Biochemist: A tryptophan sits in a loop of our target, a DUF3024 domain-containing protein from Betaproteobacteria, and a 94-residue minibinder is modelled against it.

The target reads: MAFSEFELKRIEHIIGGYCINISPKDQVTWNLLHFDYDVDKQSITLVEVRPDWRDNTITRRSPFVKITYVKSSQIWKMYWLRQNLQWDRYEPCESVESLEEFVRVVSQDEYGCFFG

The starting binder reads: MTEEEYARLSDEELERRALEANRRLRAAEEPDEELVREMAQLLRHASDEVAKAVLRRIRAENPRLLILFFEARAIAARERGSRFGRIYELFRNL

In silico complex, binder last:
Amino acid sequence: MAFSEFELKRIEHIIGGYCINISPKDQVTWNLLHFDYDVDKQSITLVEVRPDWRDNTITRRSPFVKITYVKSSQIWKMYWLRQNLQWDRYEPCESVESLEEFVRVVSQDEYGCFFG
Amino acid sequence: MTEEEYARLSDEELERRALEANRRLRAAEEPDEELVREMAQLLRHASDEVAKAVLRRIRAENPRLLILFFEARAIAARERGSRFGRIYELFRNL
Repeated sequence: MAFSEFELKRIEHIIGGYCINISPKDQVTWNLLHFDYDVDKQSITLVEVRPDWRDNTITRRSPFVKITYVKSSQIWKMYWLRQNLQWDRYEPCESVESLEEFVRVVSQDEYGCFFG
Repeated sequence: MTEEEYARLSDEELERRALEANRRLRAAEEPDEELVREMAQLLRHASDEVAKAVLRRIRAENPRLLILFFEARAIAARERGSRFGRIYELFRNL
């Protein structure tokens, strides 16, 4: 199941806007690290984008936090990527009710799980 | 060095050591993991102004080190929370 075109535009406005807002404004700095997102089925994943350390011509997209929409409950389940590269429930806030709440929780990063 | 020992260093000493570490890491063929960790600790204890000055120098002279820092930060955040959140905020506002 996939998001509608309307839902995708809303995701771009809120999540895409957040990624732009937290990314560097200077192009040189931006090329070294910035933020973006990916959408897959019912999930939205935030990623860090940076060059590969050994080969700077390769771009790496490193996921760190994900939300998945559950239609029956009308909520988003929130997950974070652990060291073993498994997605775990984000126990401090296992669900959010909106994209805006998701952005707020990630930005607050109360436990240093996303930005440190 | 211990966290307490880093905390006793003046900003001037933190800057001097951070710039020396940058020079050595730039000259090295392979990254010295202990020296990268030491650089991170020095920046963590430095004032905003000193940390930004050092980050600007690294960006100009050794940008691969910044990439490595953010790789290491991502790994640390996945395990037990990162020590680099403040450093990223300074970096993105350079």

Structural biologist: That tryptophan is the target's W53. Every structure and binding change here is computed, not measured. Substitutions are always in the binder, and each candidate builds on the running best.

Biochemist: P63, in helix 5, rests against target L32. With P63L, would the binder hold on more firmly?

Structural biologist: No, far less firmly, by prediction. No reliable pose emerges. Leucine may be too bulky, or proline's rigid backbone may matter.

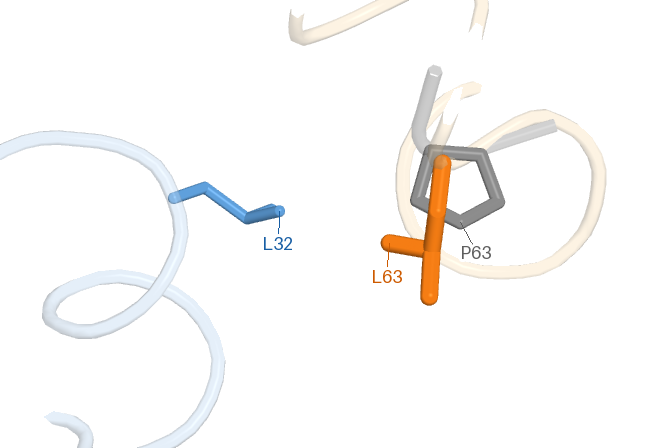
P63L beside target L32, with the old side chain gray, the new one orange and target residues blue. Only one of the repeated predictions is pictured each time, with dashes for its possible hydrogen bonds; the text counts only contacts that most of the models share.

Biochemist: Any benefit from P63Y/E71D/R73H? Also in helix 5, E71 pairs with target R50, while R73 pairs with target E48 and hydrogen-bonds to the F114 backbone.

Structural biologist: None, it's a predicted liability. Y63 meets target L32 and N56, and D71 keeps its salt bridge, but H73 only grazes target F115. Losing arginine's reach and charge may contribute.

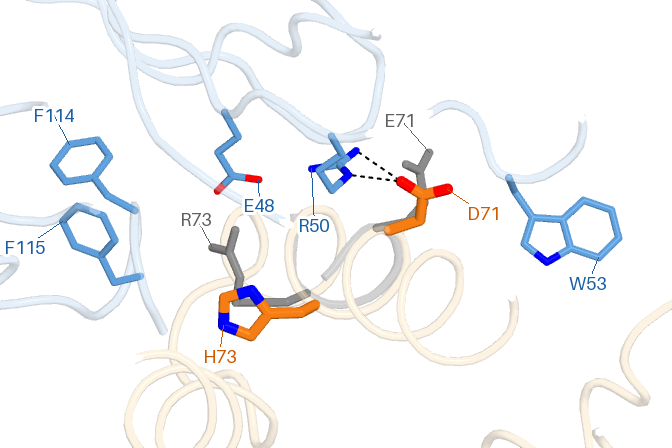
R73H and E71D with target E48, R50, W53, F114 and F115.

Biochemist: R59, in helix 4, forms a salt bridge with target D26 and contacts V28 and T29. Would R59L change binding?

Structural biologist: Essentially not, in the model. Leucine merely brushes target V28, T29 and L32, so the salt bridge seems dispensable here.

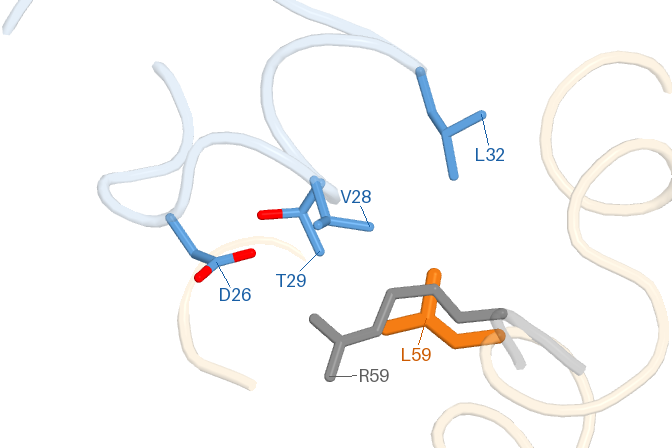
R59L with target D26, V28, T29 and L32.

Biochemist: Suppose P63I/L68M/E79T were present. These helix 5 positions touch target L32, W53 and Q83, respectively. A poorer binder?

Structural biologist: Yes, predicted to be poorer, with no dependable pose. Every replacement of P63 has now accompanied a loss, though only leucine comes alone.

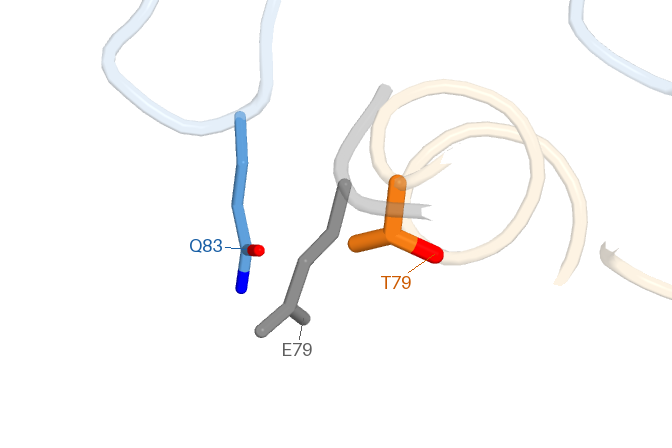
E79T beside target Q83.

Biochemist: Would R59M/E71M/R92M give a firmer hold? R59 and E71 have their salt bridges, and loop residue R92 contacts target N21, I22 and P24.

Structural biologist: No, a far weaker one is expected, and the pose is uncertain. Methionine cannot form salt bridges; since R59L is tolerated, I suspect the other substitutions more.

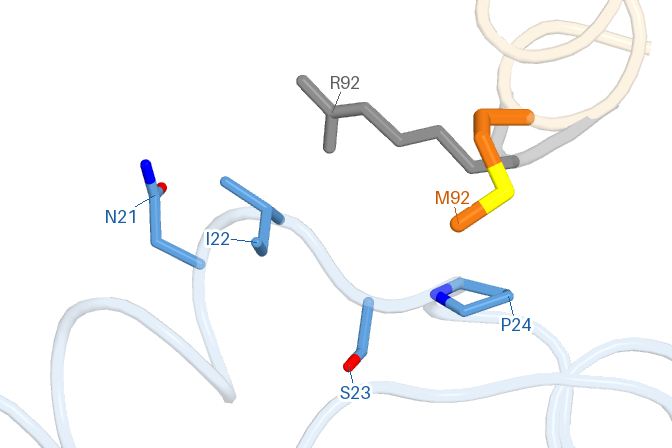
R92M with target N21, I22, S23 and P24.

Biochemist: Any gain from I67Y/F70M/R78M, all in helix 5? I67 nestles against target L32, P51 and W53, F70 against L33, and R78 against L81 through Q83.

Structural biologist: None, a large predicted loss, without a credible pose. Tyrosine might crowd the hydrophobic patch, but the effects can't be separated.

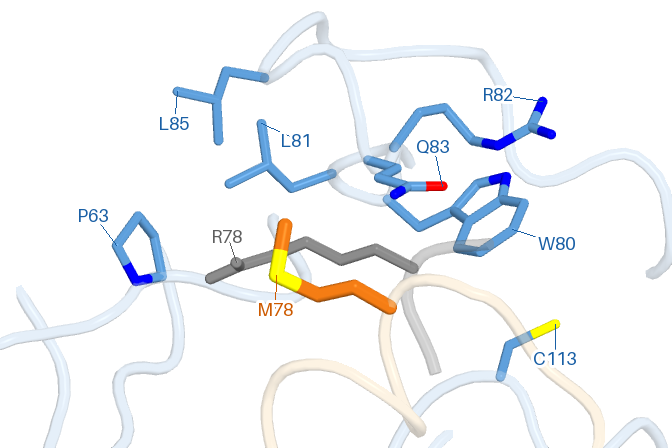
R78M with target residues including L81, R82 and Q83.

Biochemist: Would E71K/R78W/F91M alter binding? Besides the E71 and R78 contacts, it involves F91 in helix 6, which lies on target T29 and L32.

Structural biologist: Yes, the computed binding is far weaker, with no trustworthy placement. Lysine would face target R50 with like charge, one plausible cause.

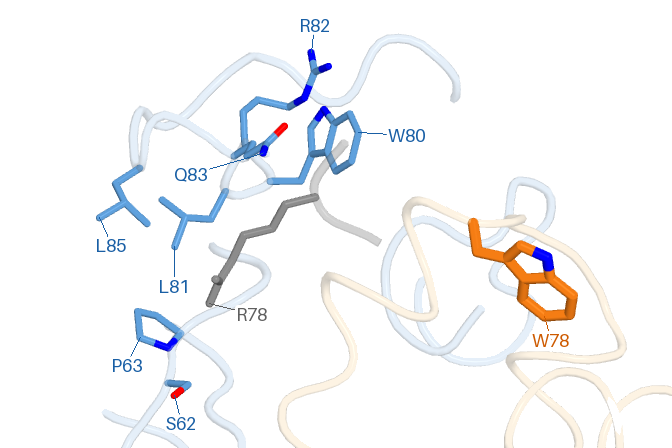
R78W, overlaid on the earlier pose, with target residues including L81, R82 and Q83.

Biochemist: L55, in helix 4, has no steady target contact. Suppose we have L55F. Is the binder poorer?

Structural biologist: No, it's predicted to be better, and becomes the running best. The larger ring reaches target T29. The pose shifts: binder E33 pairs with target R54 and binder V36 meets W53, while binder R64 loses its hydrogen bonds to W53. Added packing and repositioning probably both help.

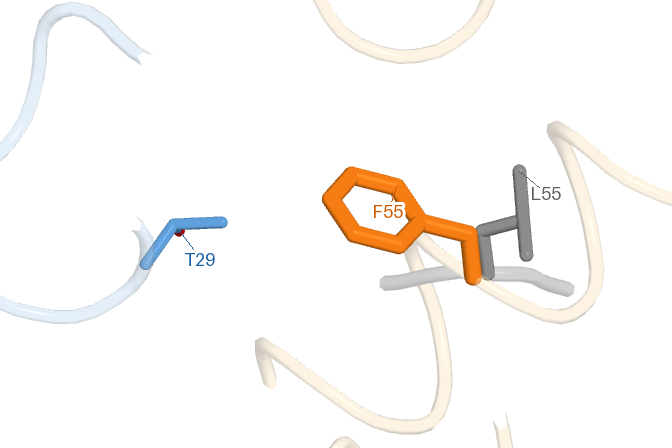
L55F beside target T29.

Biochemist: Would A51S/S82A/L94V tighten the hold? Loop residue S82 skims target G112 and G116; A51 in helix 4 and terminal L94 have no lasting contacts.

Structural biologist: Yes, the predicted hold is firmer, and all three are carried forward. None of the new residues steadily touches the target, so contacts don't explain it.

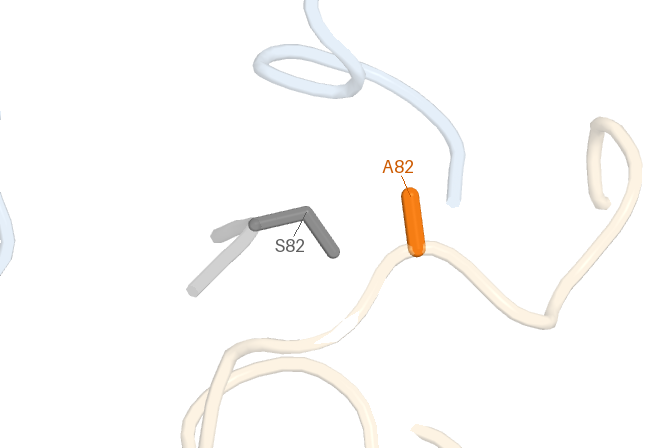
S82A, with the old binder overlaid on the new pose and no target residue close enough to draw.

Biochemist: Any benefit from T2S/F55I/F84L? T2 has no steady contact, F55 rests on target T29, and loop residue F84 on target G116.

Structural biologist: None, it's a severe computed liability, and no pose is convincing. Isoleucine may lack the reach of F55, but another ring disappears too.

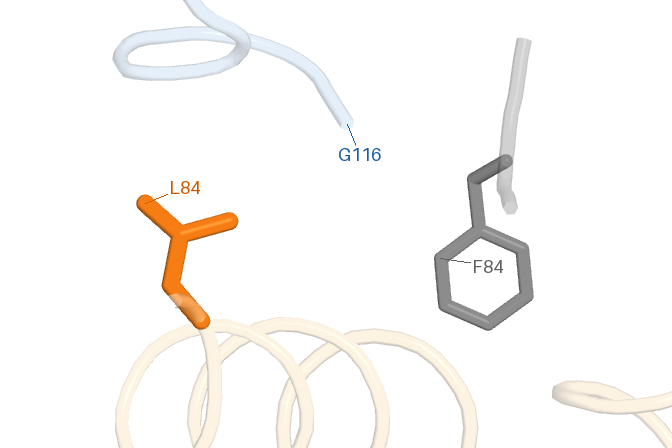
F84L, overlaid on the earlier pose, beside target G116.

Biochemist: Would E71W/R86I/F91I make a difference? E71 now touches target W53 as well as R50. Loop residue R86 contacts target S107, Q108 and F115, and F91 covers target S23, P24, T29 and L33.

Structural biologist: Yes, far weaker binding is predicted, with the pose unresolved. Removing a salt bridge, hydrogen bonds and a broad ring together probably costs too much.

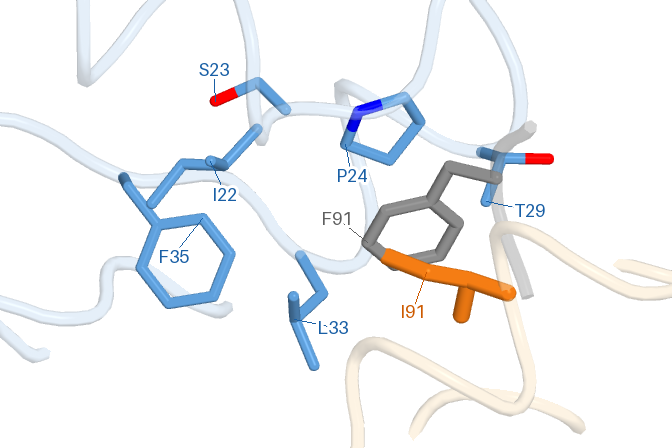
F91I with target residues including S23, P24, T29 and L33.

Biochemist: Suppose F84L comes alone, replacing the ring on target G116. A poorer binder?

Structural biologist: Yes, much poorer in the model. Leucine hardly reaches target E48, the pose moves, and binder F91 leaves target S23, P24 and L33. In this setting, the ring seems to help seat the binder.

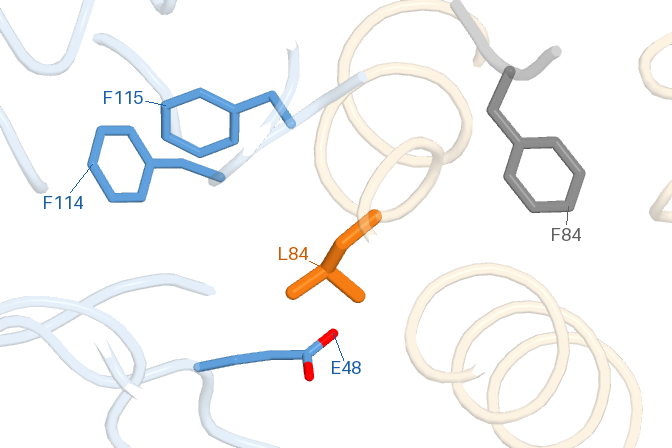
F84L, with the old binder overlaid on the new pose, near target E48, F114 and F115.

Biochemist: R59 still pairs with target D26. Would R59K hold more firmly?

Structural biologist: No, about as firmly, by prediction. Lysine keeps the salt bridge and hydrogen-bonds to target T29. With leucine also tolerated, this position looks permissive. R59 stays.

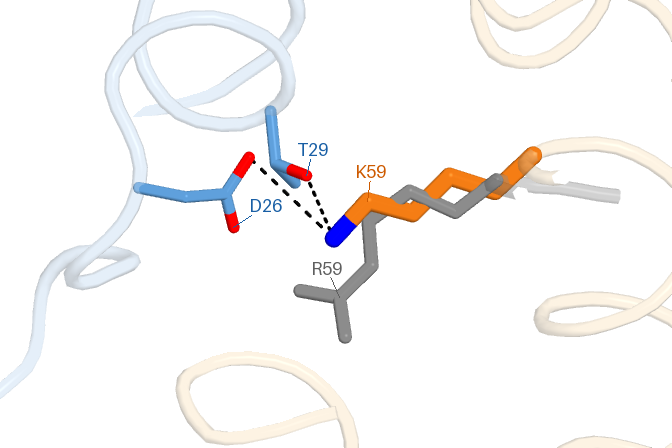
R59K with target D26 and T29.

Biochemist: Any benefit from R64Q/R83A/F84L? R64, in helix 5, grazes target L32, loop residue R83 has no steady contact, and F84 rests on target G116.

Structural biologist: Yes, a predicted benefit, making this the running best. A83 packs against target F114 and bonds backbone to backbone with C113. L84 does likewise with target F114 and tucks against E48, F64 and F115. Q64 only skims target L32 and N56. Since F84L alone fares badly, context matters: perhaps removing the neighboring arginine lets the loop settle against the target's tail.

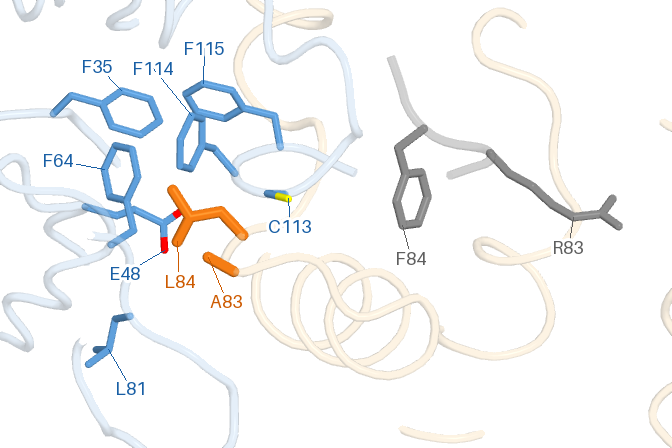
F84L and R83A, with the old binder overlaid on the new pose, near target E48, F64, C113, F114 and F115.

Biochemist: E71 still pairs with target R50 and lies against W53. Would E71N bind any differently?

Structural biologist: Yes, far more weakly, the model says. Asparagine hydrogen-bonds to target R50 and the P51 backbone and still touches W53, but the pose shifts, and binder F55 leaves target T29. Neutral hydrogen bonds apparently cannot replace the charge pair.

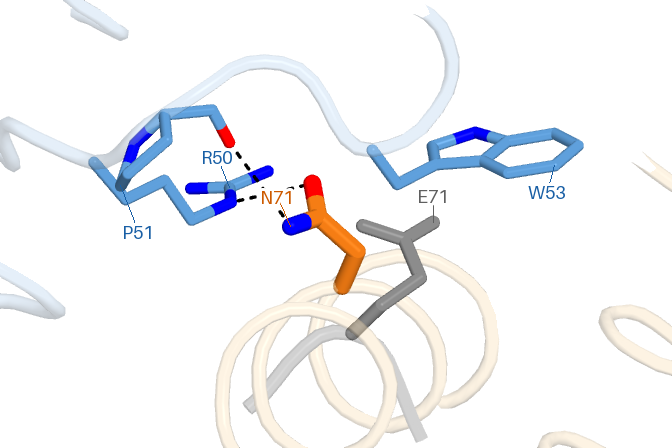
E71N with target R50, P51 and W53.

Biochemist: Suppose E71I/A74I/N93A were present. Near E71, A74 just brushes target R50, while N93 has no steady contact. Would binding suffer?

Structural biologist: Yes, greatly, by prediction, and no clear pose forms. Target R50 loses its acidic partner again, and extra bulk at 74 may crowd it.

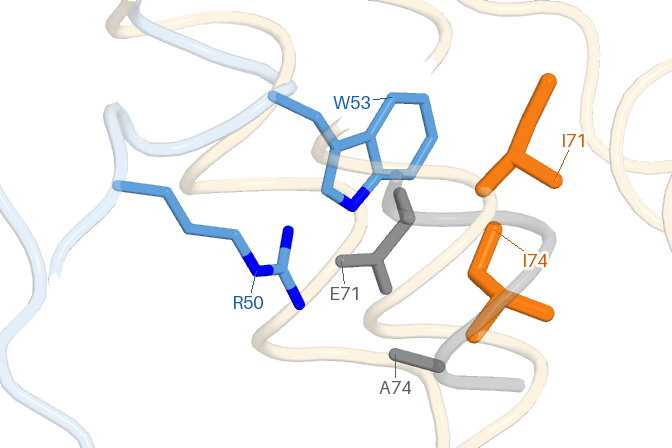
E71I and A74I, overlaid on the earlier pose, with target R50 and W53.

Biochemist: Would R78H/A83G/N93D strengthen the hold? R78 has a backbone hydrogen bond with target Q83 but sits near the like-charged R50. A83 meets target C113 and F114; N93 has no regular partner.

Structural biologist: No, the predicted hold is weaker. H78 and G83 keep those hydrogen bonds, and D93 finds no partner. But glycine loses the packing on target F114, and the pose shifts. A looser loop might outweigh any relief of repulsion.

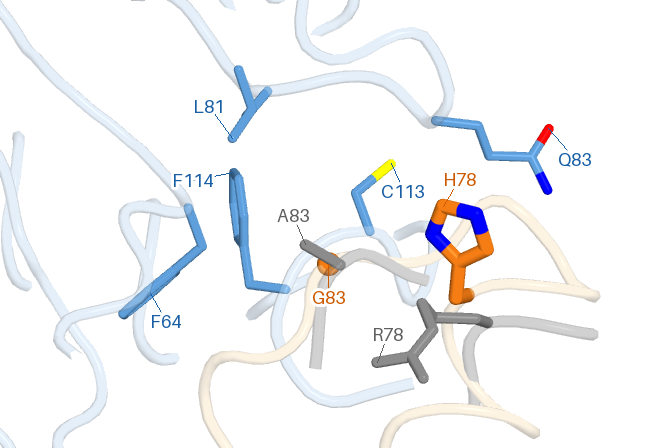
A83G and R78H with target F64, L81, Q83, C113 and F114.

Biochemist: Any gain from F91L, replacing the ring across target S23, P24, T29 and L33?

Structural biologist: None, it's a modelled liability. Leucine makes no steady contact, the binder shifts, and its A83 loses the bond to target C113. Hydrophobicity alone seems insufficient without the ring's breadth.

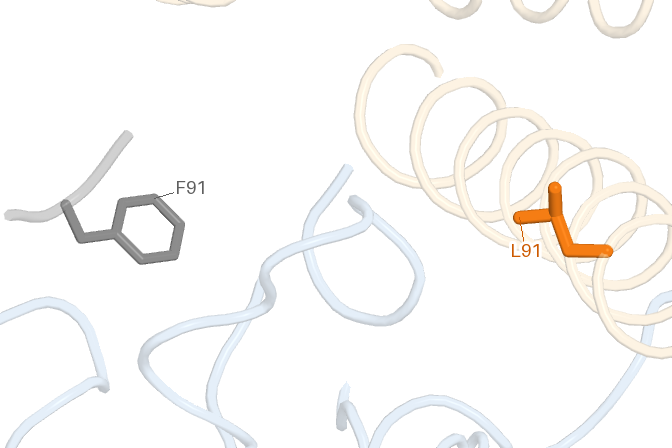
F91L, with the old binder overlaid on the new pose and no target residue close enough to draw.

Biochemist: Loop residue G85 lightly touches target F115. Would G85V change binding?

Structural biologist: Yes, it's predicted to be far weaker. Valine finds no steady contact, and in the shifted pose binder F55 leaves target T29 and binder Y88 leaves F115. The loop may need a backbone shape that glycine allows and branched valine resists.

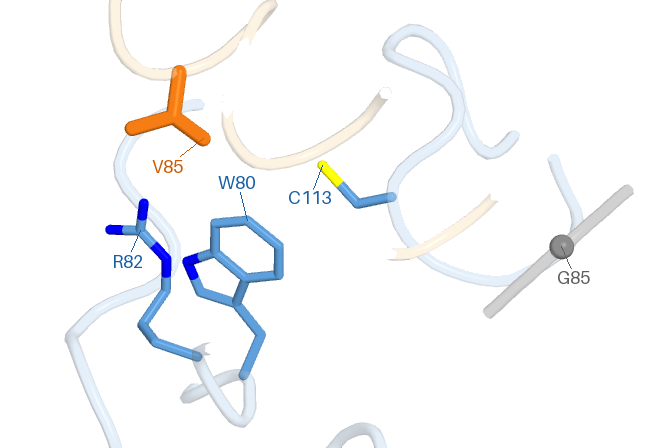
G85V, with the old binder overlaid on the new pose, near target W80, R82 and C113.

Biochemist: Which design comes out best overall?

Structural biologist: The one carrying A51S/L55F/R64Q/S82A/R83A/F84L/L94V. It is predicted to bind far better than the start, with a confidently modelled interface.

Its sequence is: MTEEEYARLSDEELERRALEANRRLRAAEEPDEELVREMAQLLRHASDEVSKAVFRRIRAENPQLLILFFEARAIAARERGAALGRIYELFRNV

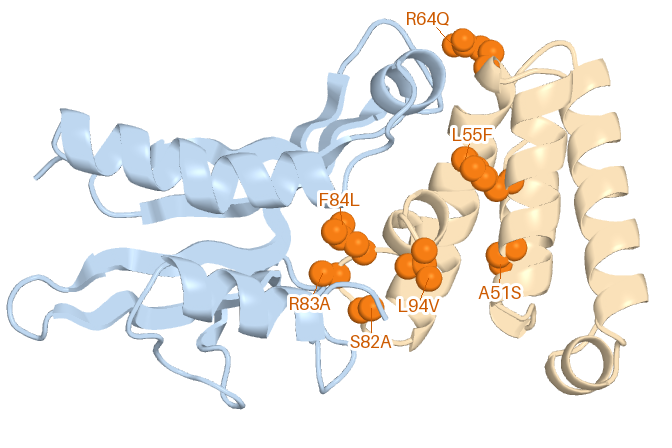
The final complex, with the target pale blue, the binder pale orange and side chains differing from the start as orange spheres.

Biochemist: So what does this target want from a binder?

Structural biologist: The predictions favor an acid at binder 71, facing target R50. Every candidate without one fares far worse, and glutamate is the best supported. They also favor phenylalanine at 55, reaching target T29, and at 91, spanning target S23, P24, T29 and L33.

In the final model, binder P31, V36, I67 and L68 pack around target W53, while binder L66, I67 and F70 cover target L32, and F70 also meets L33. Those hydrophobic contacts look important, although none is tested singly.

Against the target's C113 to F115, the predictions favor a loop making backbone hydrogen bonds, with alanine at 83, leucine at 84 and glycine at 85. That leucine helps only as part of R64Q/R83A/F84L.

Binder 59 tolerates arginine, lysine or leucine. The predictions argue against replacing P63, neutralizing or reversing the charge at 71, shrinking the ring at 91, putting valine at 85, or introducing F84L by itself.